# Nanobody mutations against Mycolicibacterium smegmatis NAD(P)H azoreductase

Target, NAD(P)H azoreductase: MESALQWVSLRPSAFVSNFLGMWAPQLQAGDVVAGPYATASMAPIAEHDIAAVAAHALLTDDLVGQKVPLTGPQALTNADLVDIIGGVLGRPLRYQEIPAVAVRQRFIALGFPAAFADAYIQLLAATVDKPALVTHDVEKILGRPATTFAEAVSTHRDLFAKH

Starting nanobody, numbered sequentially: EVQLVESGGGLVQAGGSLRLSCAASGFTFSDSGYYWYRQAPGKEREWVAAIIRYDIISYADSVKGRFTISRDNSKNTVYLQMNSLKPEDTAVYYCNVRVRLSDGGIEVYWGQGTQVTVSS

Backbone model:
């Protein structure tokens, strides 16, 4: 089949919502988030910014045929992310690093395949003490700063309410 | 002992500007995060702005583009420049610092607050 369709490939980094969803149960239970590699670094992108770029791409031709790497505006470690959540919520949250083997066991207990747990652990291990890549495509395309992690957290306060 | 002292509040006409200061004493925080919050009468305290380390700066949507947070490390002081003030910005403004300890724990300190009143 020949296609005359115009296309754009959006390549987002880790979504802010994935961190919030992953950590919400722990934050509802207490002030400690346990996980691997406190210094692993990422540049989480707000889903709202992904959606806005997608809308732009559907309404214009300026991205046609491009692979657009999209990240949030800040390179942040796991410790930074939890600290920021705590600062926005006014809670004394902290990130407690636990060994990778314990993280693996937690994923398996939750029903994830061992291969998925290993891939996640390996991905984070590769980012330890290396600032995450930050692209500026969100700002360039939308004409405004990308949403910061703190800004995104502030709009999702209900996820962290203690039971 | 760590103390945070806010200053720079006052009465200002709508559209005006104020600069708040938060002087920290007791020691210098290398990994500390500084936050501004505000609380209007009868409302919950809400986050306004953050500066974490030197280069991690964020704002609440309600103040973005109008407020600027900054830090002077030589004076151990954090500032909040508030421009284009609106009556809904009227509140007590609080400085907050979060100190990350060597064991991974977090200590949180609050200032006593400074009143900002914006008249129409």
């Amino acid at each position: 089949m020949e296609s005359a369709l115009q296309w754009v490939s959006l390549r987002p980094s880790a979504f802010v919502s994935n961190f919030l969803g992953m950590w919400a149960p722990q934050l509802q239970a207490g002030d400690v988030v346990a996980g691997p590699y406190a210094t692993a670094s990422m540049a989480p992108i707000a889903e709202h910014d992904i959606a806005a770029v997608a809308a732009h791409a559907l309404l214009t031709d300026d991205l046609v045929g491009q692979k657009v790497p999209l990240t949030g505006p800040q390179a942040l470690t796991n410790a930074d992310l939890v600290d920021i959540i705590g600062g926005v919520l006014g809670r004394p949250l902290r990130y407690q690093e636990i060994p990778a083997v314990a993280v693996r066991q937690r994923f398996i207990a939750l029903g994830f395949p061992a291969a998925f747990a290993d891939a996640y652990i390996q991905l984070l291990a590769a980012t330890v003490d290396k600032p995450a890549l930050v692209t500026h495509d969100v700002e360039k395309i939308l004409g405004r700063p990308a949403t910061t992690f703190a800004e995104a957290v502030s709009t999702h306060r209900d996820l962290f309410a203690k039971h | 002992e760590v103390q945070l002292v806010e200053s720079g509040g006052g009465l200002v006409q709508a559209g005006g500007s104020l600069r708040l200061s938060c002087a920290a004493s007791g020691f210098t925080f290398s990994d500390s995060g500084y936050y501004w919050y505000r609380q209007a009468p009868g409302k919950e305290r809400e986050w306004v702005a953050a500066i974490i380390r030197y280069d991690i700066i964020s704002y609440a949507d309600s103040v973005k583009g109008r407020f600027t947070i900054s830090r002077d490390n030589s004076k151990n002081t954090v500032y909040l420049q508030m421009n284009s003030l609106k009556p809904e910005d009227t509140a007590v403004y609080y400085c907050n610092v979060r100190v990350r300890l060597s064991d991974g724990g977090i200590e949180v300190y609050w200032g006593q607050g400074t009143q900002v009143t914006v008249s129409s």

All structures and binding outcomes here come from computation, not experiment.

## Round 1: I57L, G104H

Following I57L and G104H, the complex shows improved predicted binding. In CDR2, position 57 gives up a backbone hydrogen bond to target Q74, while binder S58 and Y59 gain contacts with target E151. H104, in CDR3, finds no stable partner. The CDR2 rearrangement may explain the gain, but neither mutation is tested alone. Both enter the baseline.

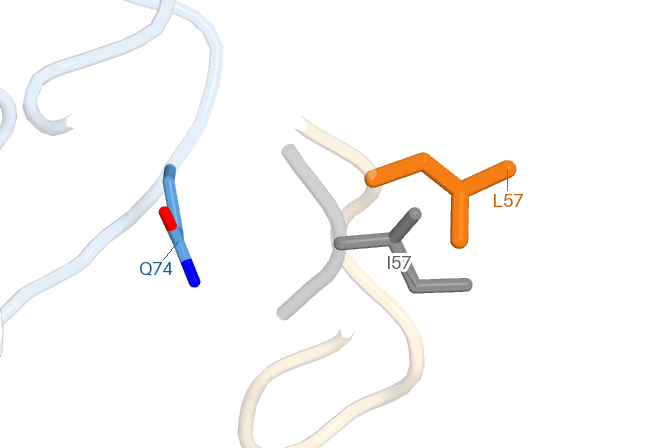
I57L near target Q74, with the old side chain gray, the new one orange and target residues blue. Only one of the repeated predictions is pictured each time, with dashes for its possible hydrogen bonds; only those that persist from model to model count as bonds in the text.

## Round 2: Y35I, R98N

By the model's reckoning, the Y35I/R98N variant is a far weaker binder than the baseline, with no reliable pose. In the baseline, Y35 of CDR1 rests on target G87, while R98 of CDR3 lies across target G86 and G87 and forms a salt bridge with D83. Shorter side chains probably cannot cover this glycine-rich stretch of helix.

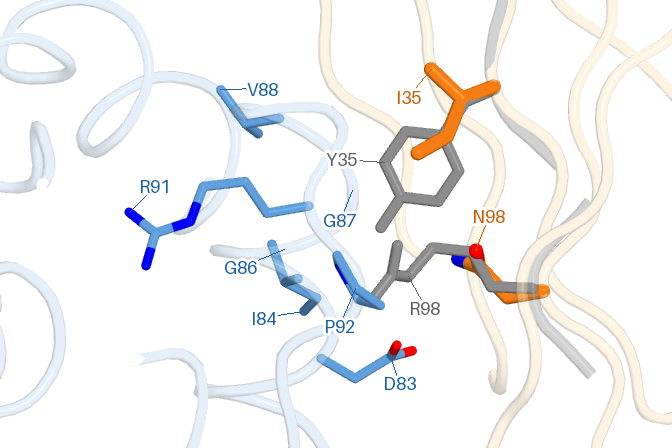
R98N and Y35I, overlaid on the baseline pose, near target D83, G86, G87 and R91.

## Round 3: S58P, Y59Q

S58P with Y59Q is likely a major setback, and the model cannot place the variant with confidence. Baseline S58 hydrogen-bonds to target T148, and the Y59 backbone to target E151. Proline removes the hydroxyl and may distort this part of CDR2.

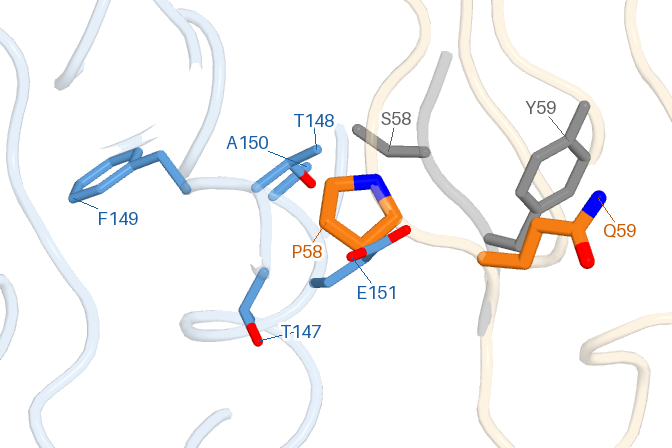
S58P and Y59Q, overlaid on the baseline pose, near target T148 and E151.

## Round 4: I56P, R100E

Following I56P and R100E, predicted binding is severely impaired and the pose becomes uncertain. I56 of CDR2 normally contacts target Q74, and R100 of CDR3 forms a salt bridge with target D80. Glutamate would turn that attraction into repulsion, although the proline could also contribute.

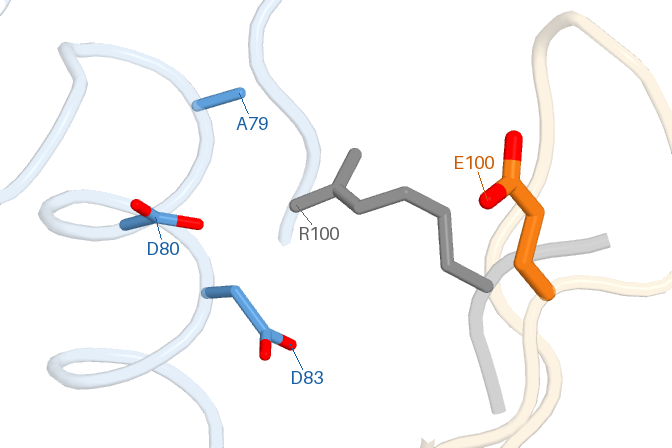
R100E, overlaid on the baseline pose, near target A79, D80 and D83.

## Round 5: I106S

By the model's reckoning, the I106S variant is a much stronger binder than the baseline. In CDR3, an isoleucine pressed against target D83 becomes a serine that hydrogen-bonds to it. Binder R100 gains a salt bridge with D83, and H104 settles against target A38. A small hydroxyl side chain appears to suit the carboxylate better than a hydrophobic one, and the mutation is kept.

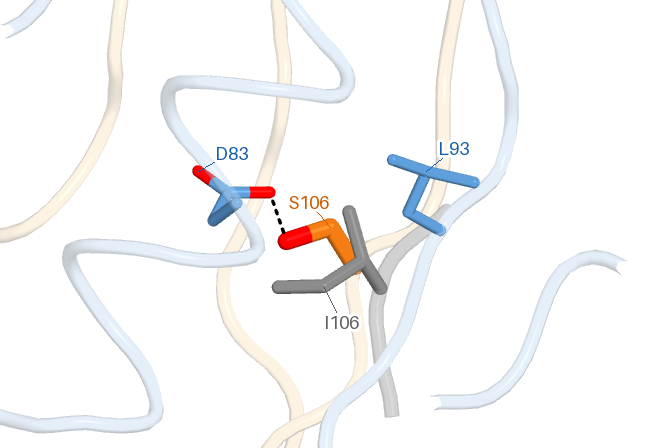
I106S beside target D83 and L93.

## Round 6: D103N

D103N is likely a wash. This CDR3 position only grazes target Y95 as aspartate, and R94 and Y95 as asparagine, so its charge seems to matter little. The baseline keeps D103.

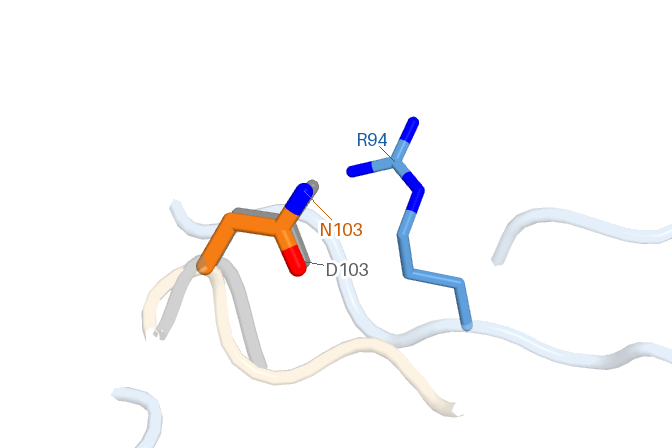
D103N near target R94.

## Round 7: L57I, H104G, S106T, E107D

Following L57I, H104G, S106T and E107D, the complex shows greatly impaired predicted binding. Position 104 loses its packing against target A38 and A79, T106 lacks the serine's hydrogen bond to target D83, and binder R100 loses its salt bridge there. Position 57 remains marginal and 107 has no stable contact, so the damage plausibly centers on 104 and 106.

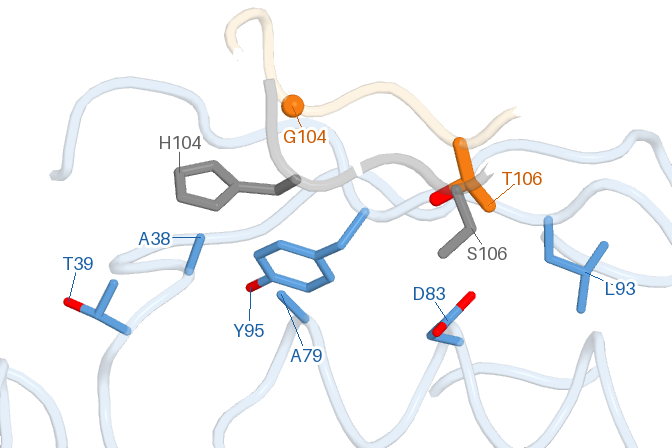
H104G and S106T near target A38, A79 and D83.

## Round 8: R53L, Y59K, G105S, S106A

By the model's reckoning, the R53L/Y59K/G105S/S106A variant binds far more weakly than the baseline and has no dependable pose. Leucine cannot reproduce the salt bridge from R53 in CDR2 to target D80, nor alanine the hydrogen bond from S106 to target D83. Either loss could matter, as could the changes at 59 and 105.

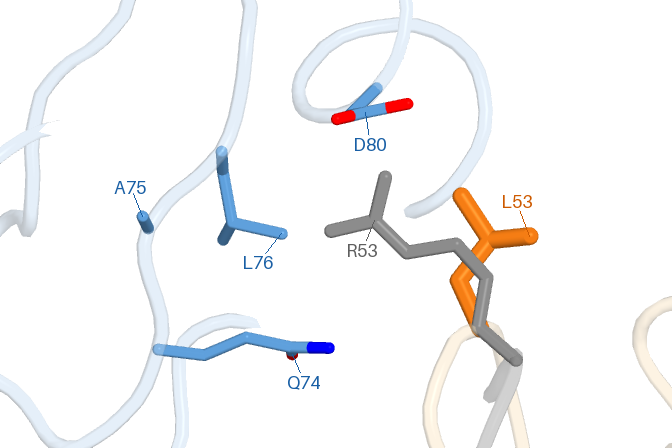
R53L, overlaid on the baseline pose, near target A75 and D80.

## Round 9: Y35L, S58N

Y35L with S58N is likely a large setback, leaving the pose unresolved. Leucine removes the flat ring lying on target G87, and asparagine may be too bulky where serine meets target T148 and E151. Their effects cannot be separated.

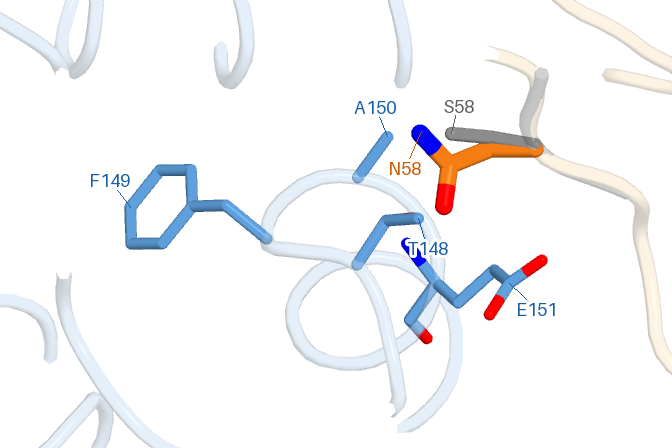
S58N, overlaid on the baseline pose, near target T148 and E151.

## Round 10: Y54G, L57A, D103N, V108A

Following Y54G, L57A, D103N and V108A, predicted binding improves. Positions 54 and 108 have no stable target contact before or after, 57 and 103 only brush the surface, and framework W47 loses its contact with target E151. These contacts do not explain the gain, and D103N alone was neutral in round 6. All four mutations join the baseline.

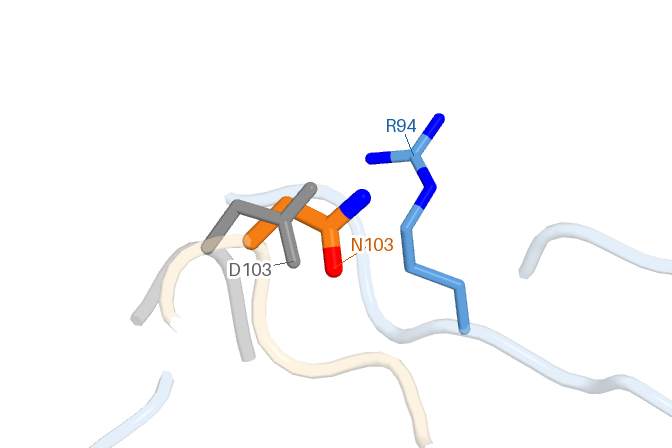
D103N near target R94.

## Round 11: I56L

By the model's reckoning, the I56L variant is about as good a binder as the baseline. Leucine keeps the contact with target Q74 and reaches P73 and T148, while binder I52 gains a backbone hydrogen bond to Q74. The extra contacts bring no clear benefit, and I56 stays.

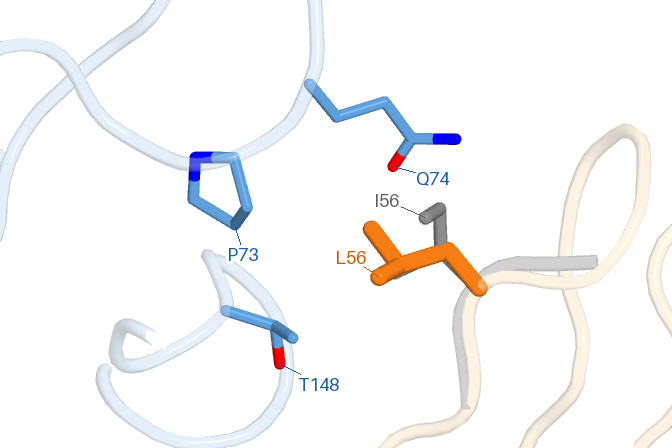
I56L beside target P73, Q74 and T148.

## Round 12: Y35L, I56M, S58H, R100Y

The combination of Y35L, I56M, S58H and R100Y is likely a severe setback, and no credible pose emerges. Tyrosine cannot replace the salt bridges from R100 to target D80 and D83. The ring over target G87 also goes, and histidine may crowd target T148, so several causes are plausible.

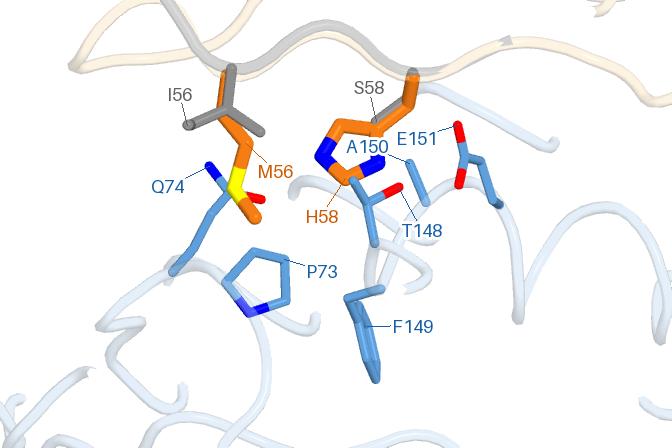
S58H and I56M, overlaid on the baseline pose, near target Q74, T148 and E151.

## Round 13: I56P

Following I56P, predicted binding is essentially unchanged, and the baseline stands. Proline contacts target Q74 as isoleucine does. This tolerance points to R100E as the main problem in round 4, although the baseline has since changed.

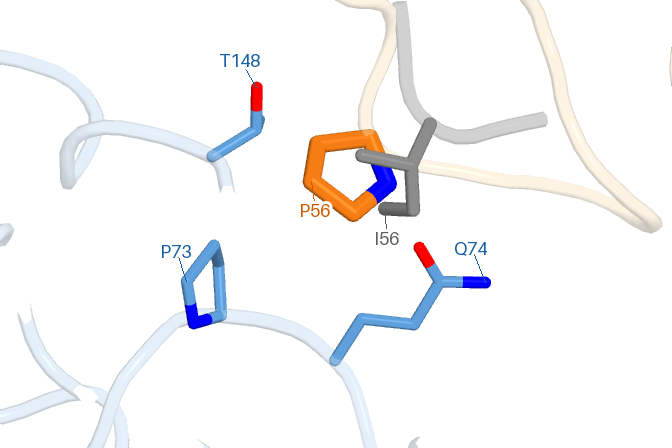
I56P beside target P73, Q74 and T148.

## Round 14: I56F, N103I

By the model's reckoning, the I56F/N103I variant is a weaker binder than the baseline. F56 adds contact with target P73, while I103 only skims the surface. Binder H104 leaves target A38 for Y95 and E97, and R100 loses its hold on target A79 and D83. This CDR3 rearrangement may cost more than the new contacts return.

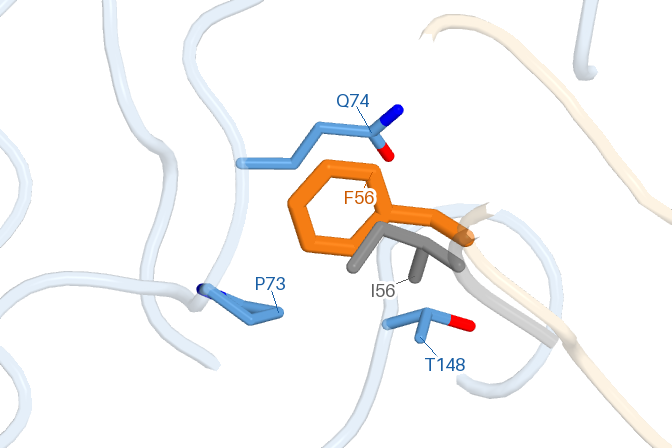
I56F beside target P73, Q74 and T148.

## Round 15: R98N, H104L

R98N with H104L is likely a setback. N98 scarcely reaches target D83, G86 and G87, losing the arginine's salt bridge and its hydrogen bond to the target R91 backbone. L104 does not keep the histidine's contacts with target A38 and A79. The pose survives, suggesting that Y35I contributed in round 2, albeit on an earlier baseline.

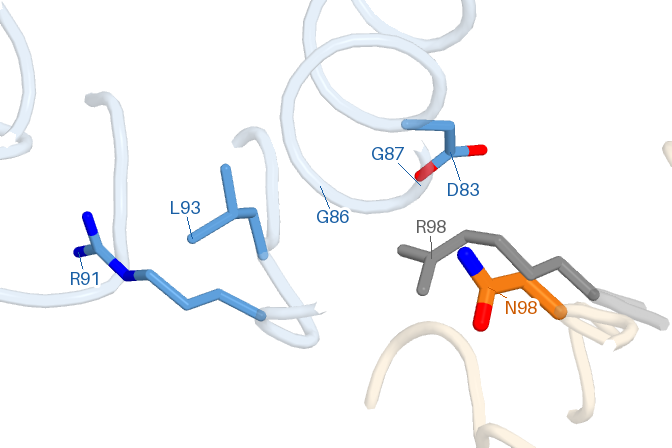
R98N near target D83, G86, G87 and R91.

## Round 16: R53Y, S58N, Y59T, S106N

Following R53Y, S58N, Y59T and S106N, predicted binding falls sharply and the pose is unreliable. The mutations remove the charge facing target D80 and alter the residues that hydrogen-bond to target T148, E151 and D83. No single one can be blamed.

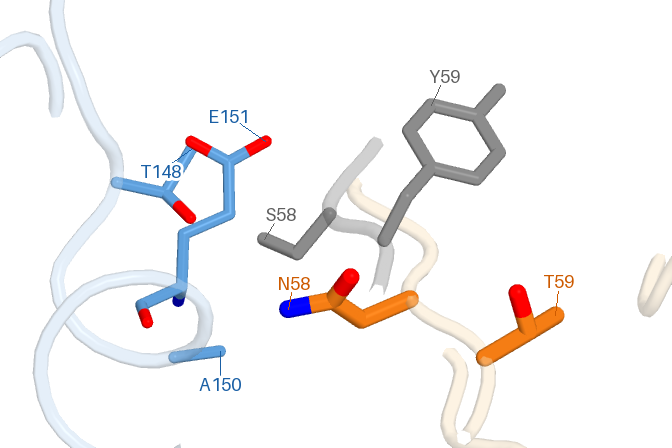
S58N and Y59T, overlaid on the baseline pose, near target T148, A150 and E151.

## Round 17: Y35F, R98K

By the model's reckoning, the Y35F/R98K variant is a much weaker binder than the baseline. F35 still covers target G87, but K98 makes only faint contact with target D83, G86, G87 and R91, and binder H104 leaves target A38. Positive charge alone seems unable to replace arginine's reach and hydrogen bonding, though the lost tyrosine hydroxyl may also count.

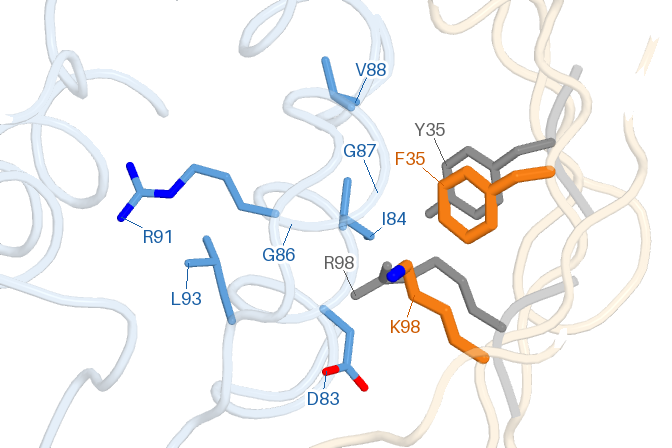
R98K and Y35F near target D83, G86, G87 and R91.

## Round 18: G33L, N103D, H104G, S106T

Together, G33L, N103D, H104G and S106T are likely a setback. L33 in CDR1 just grazes target D83, while D103 and G104 have no stable contacts. T106 touches D83 without a hydrogen bond, and binder R98 loses its salt bridge there. As in round 7, H104G and S106T accompany a weakened polar network around D83.

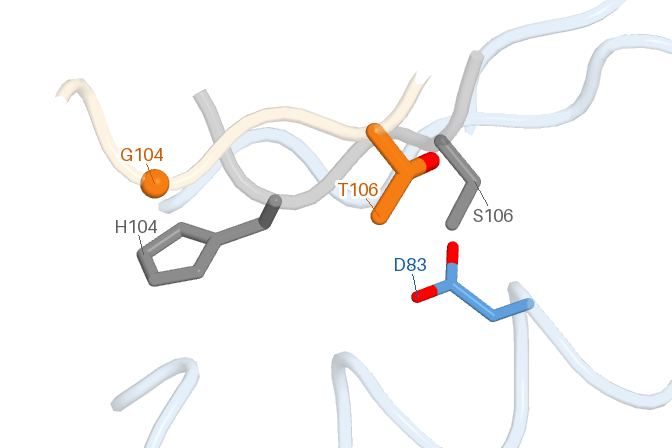
H104G and S106T near target D83, with the baseline binder overlaid on the new pose.

## What the predictions favor

The best design comes from round 10 and carries Y54G, I57A, D103N, G104H, I106S and V108A. It is predicted to bind far better than the starting nanobody, with a confidently modelled interface.

Final nanobody: EVQLVESGGGLVQAGGSLRLSCAASGFTFSDSGYYWYRQAPGKEREWVAAIIRGDIASYADSVKGRFTISRDNSKNTVYLQMNSLKPEDTAVYYCNVRVRLSNHGSEAYWGQGTQVTVSS

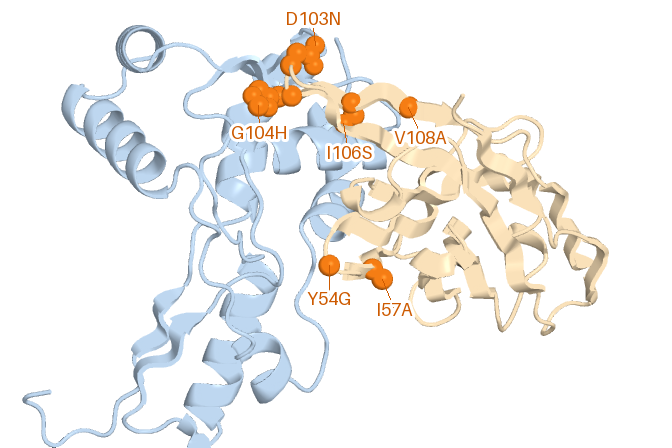
The final complex, with the target pale blue, the binder pale orange and the side chains that differ from the start as orange spheres.

The predictions favor positive and polar groups facing target D80 and D83: arginines at binder positions 53, 98 and 100, and serine at 106, the only improvement traced to a single mutation. Binder H104 rests against target A38 and A79 alongside them.

Nearby, target G87 takes the ring of binder Y35 and a backbone hydrogen bond from Y37, while binder I52 contacts target I84 and W47 covers target V88, A150 and S154. At target T148 and E151, the favored arrangement is a small serine at 58, a backbone hydrogen bond from Y59 and a salt bridge from K64. Binder positions 37, 47, 52 and 64 are never varied, so their preferences remain untested.

Position 56 tolerates isoleucine, leucine or proline, and 103 either aspartate or asparagine. The predictions disfavor replacing the interface arginines, even with lysine at 98, putting an aliphatic residue at 35, exchanging either serine or removing H104. Most of these cautions rest on combined mutations, so the cost of each alone is uncertain.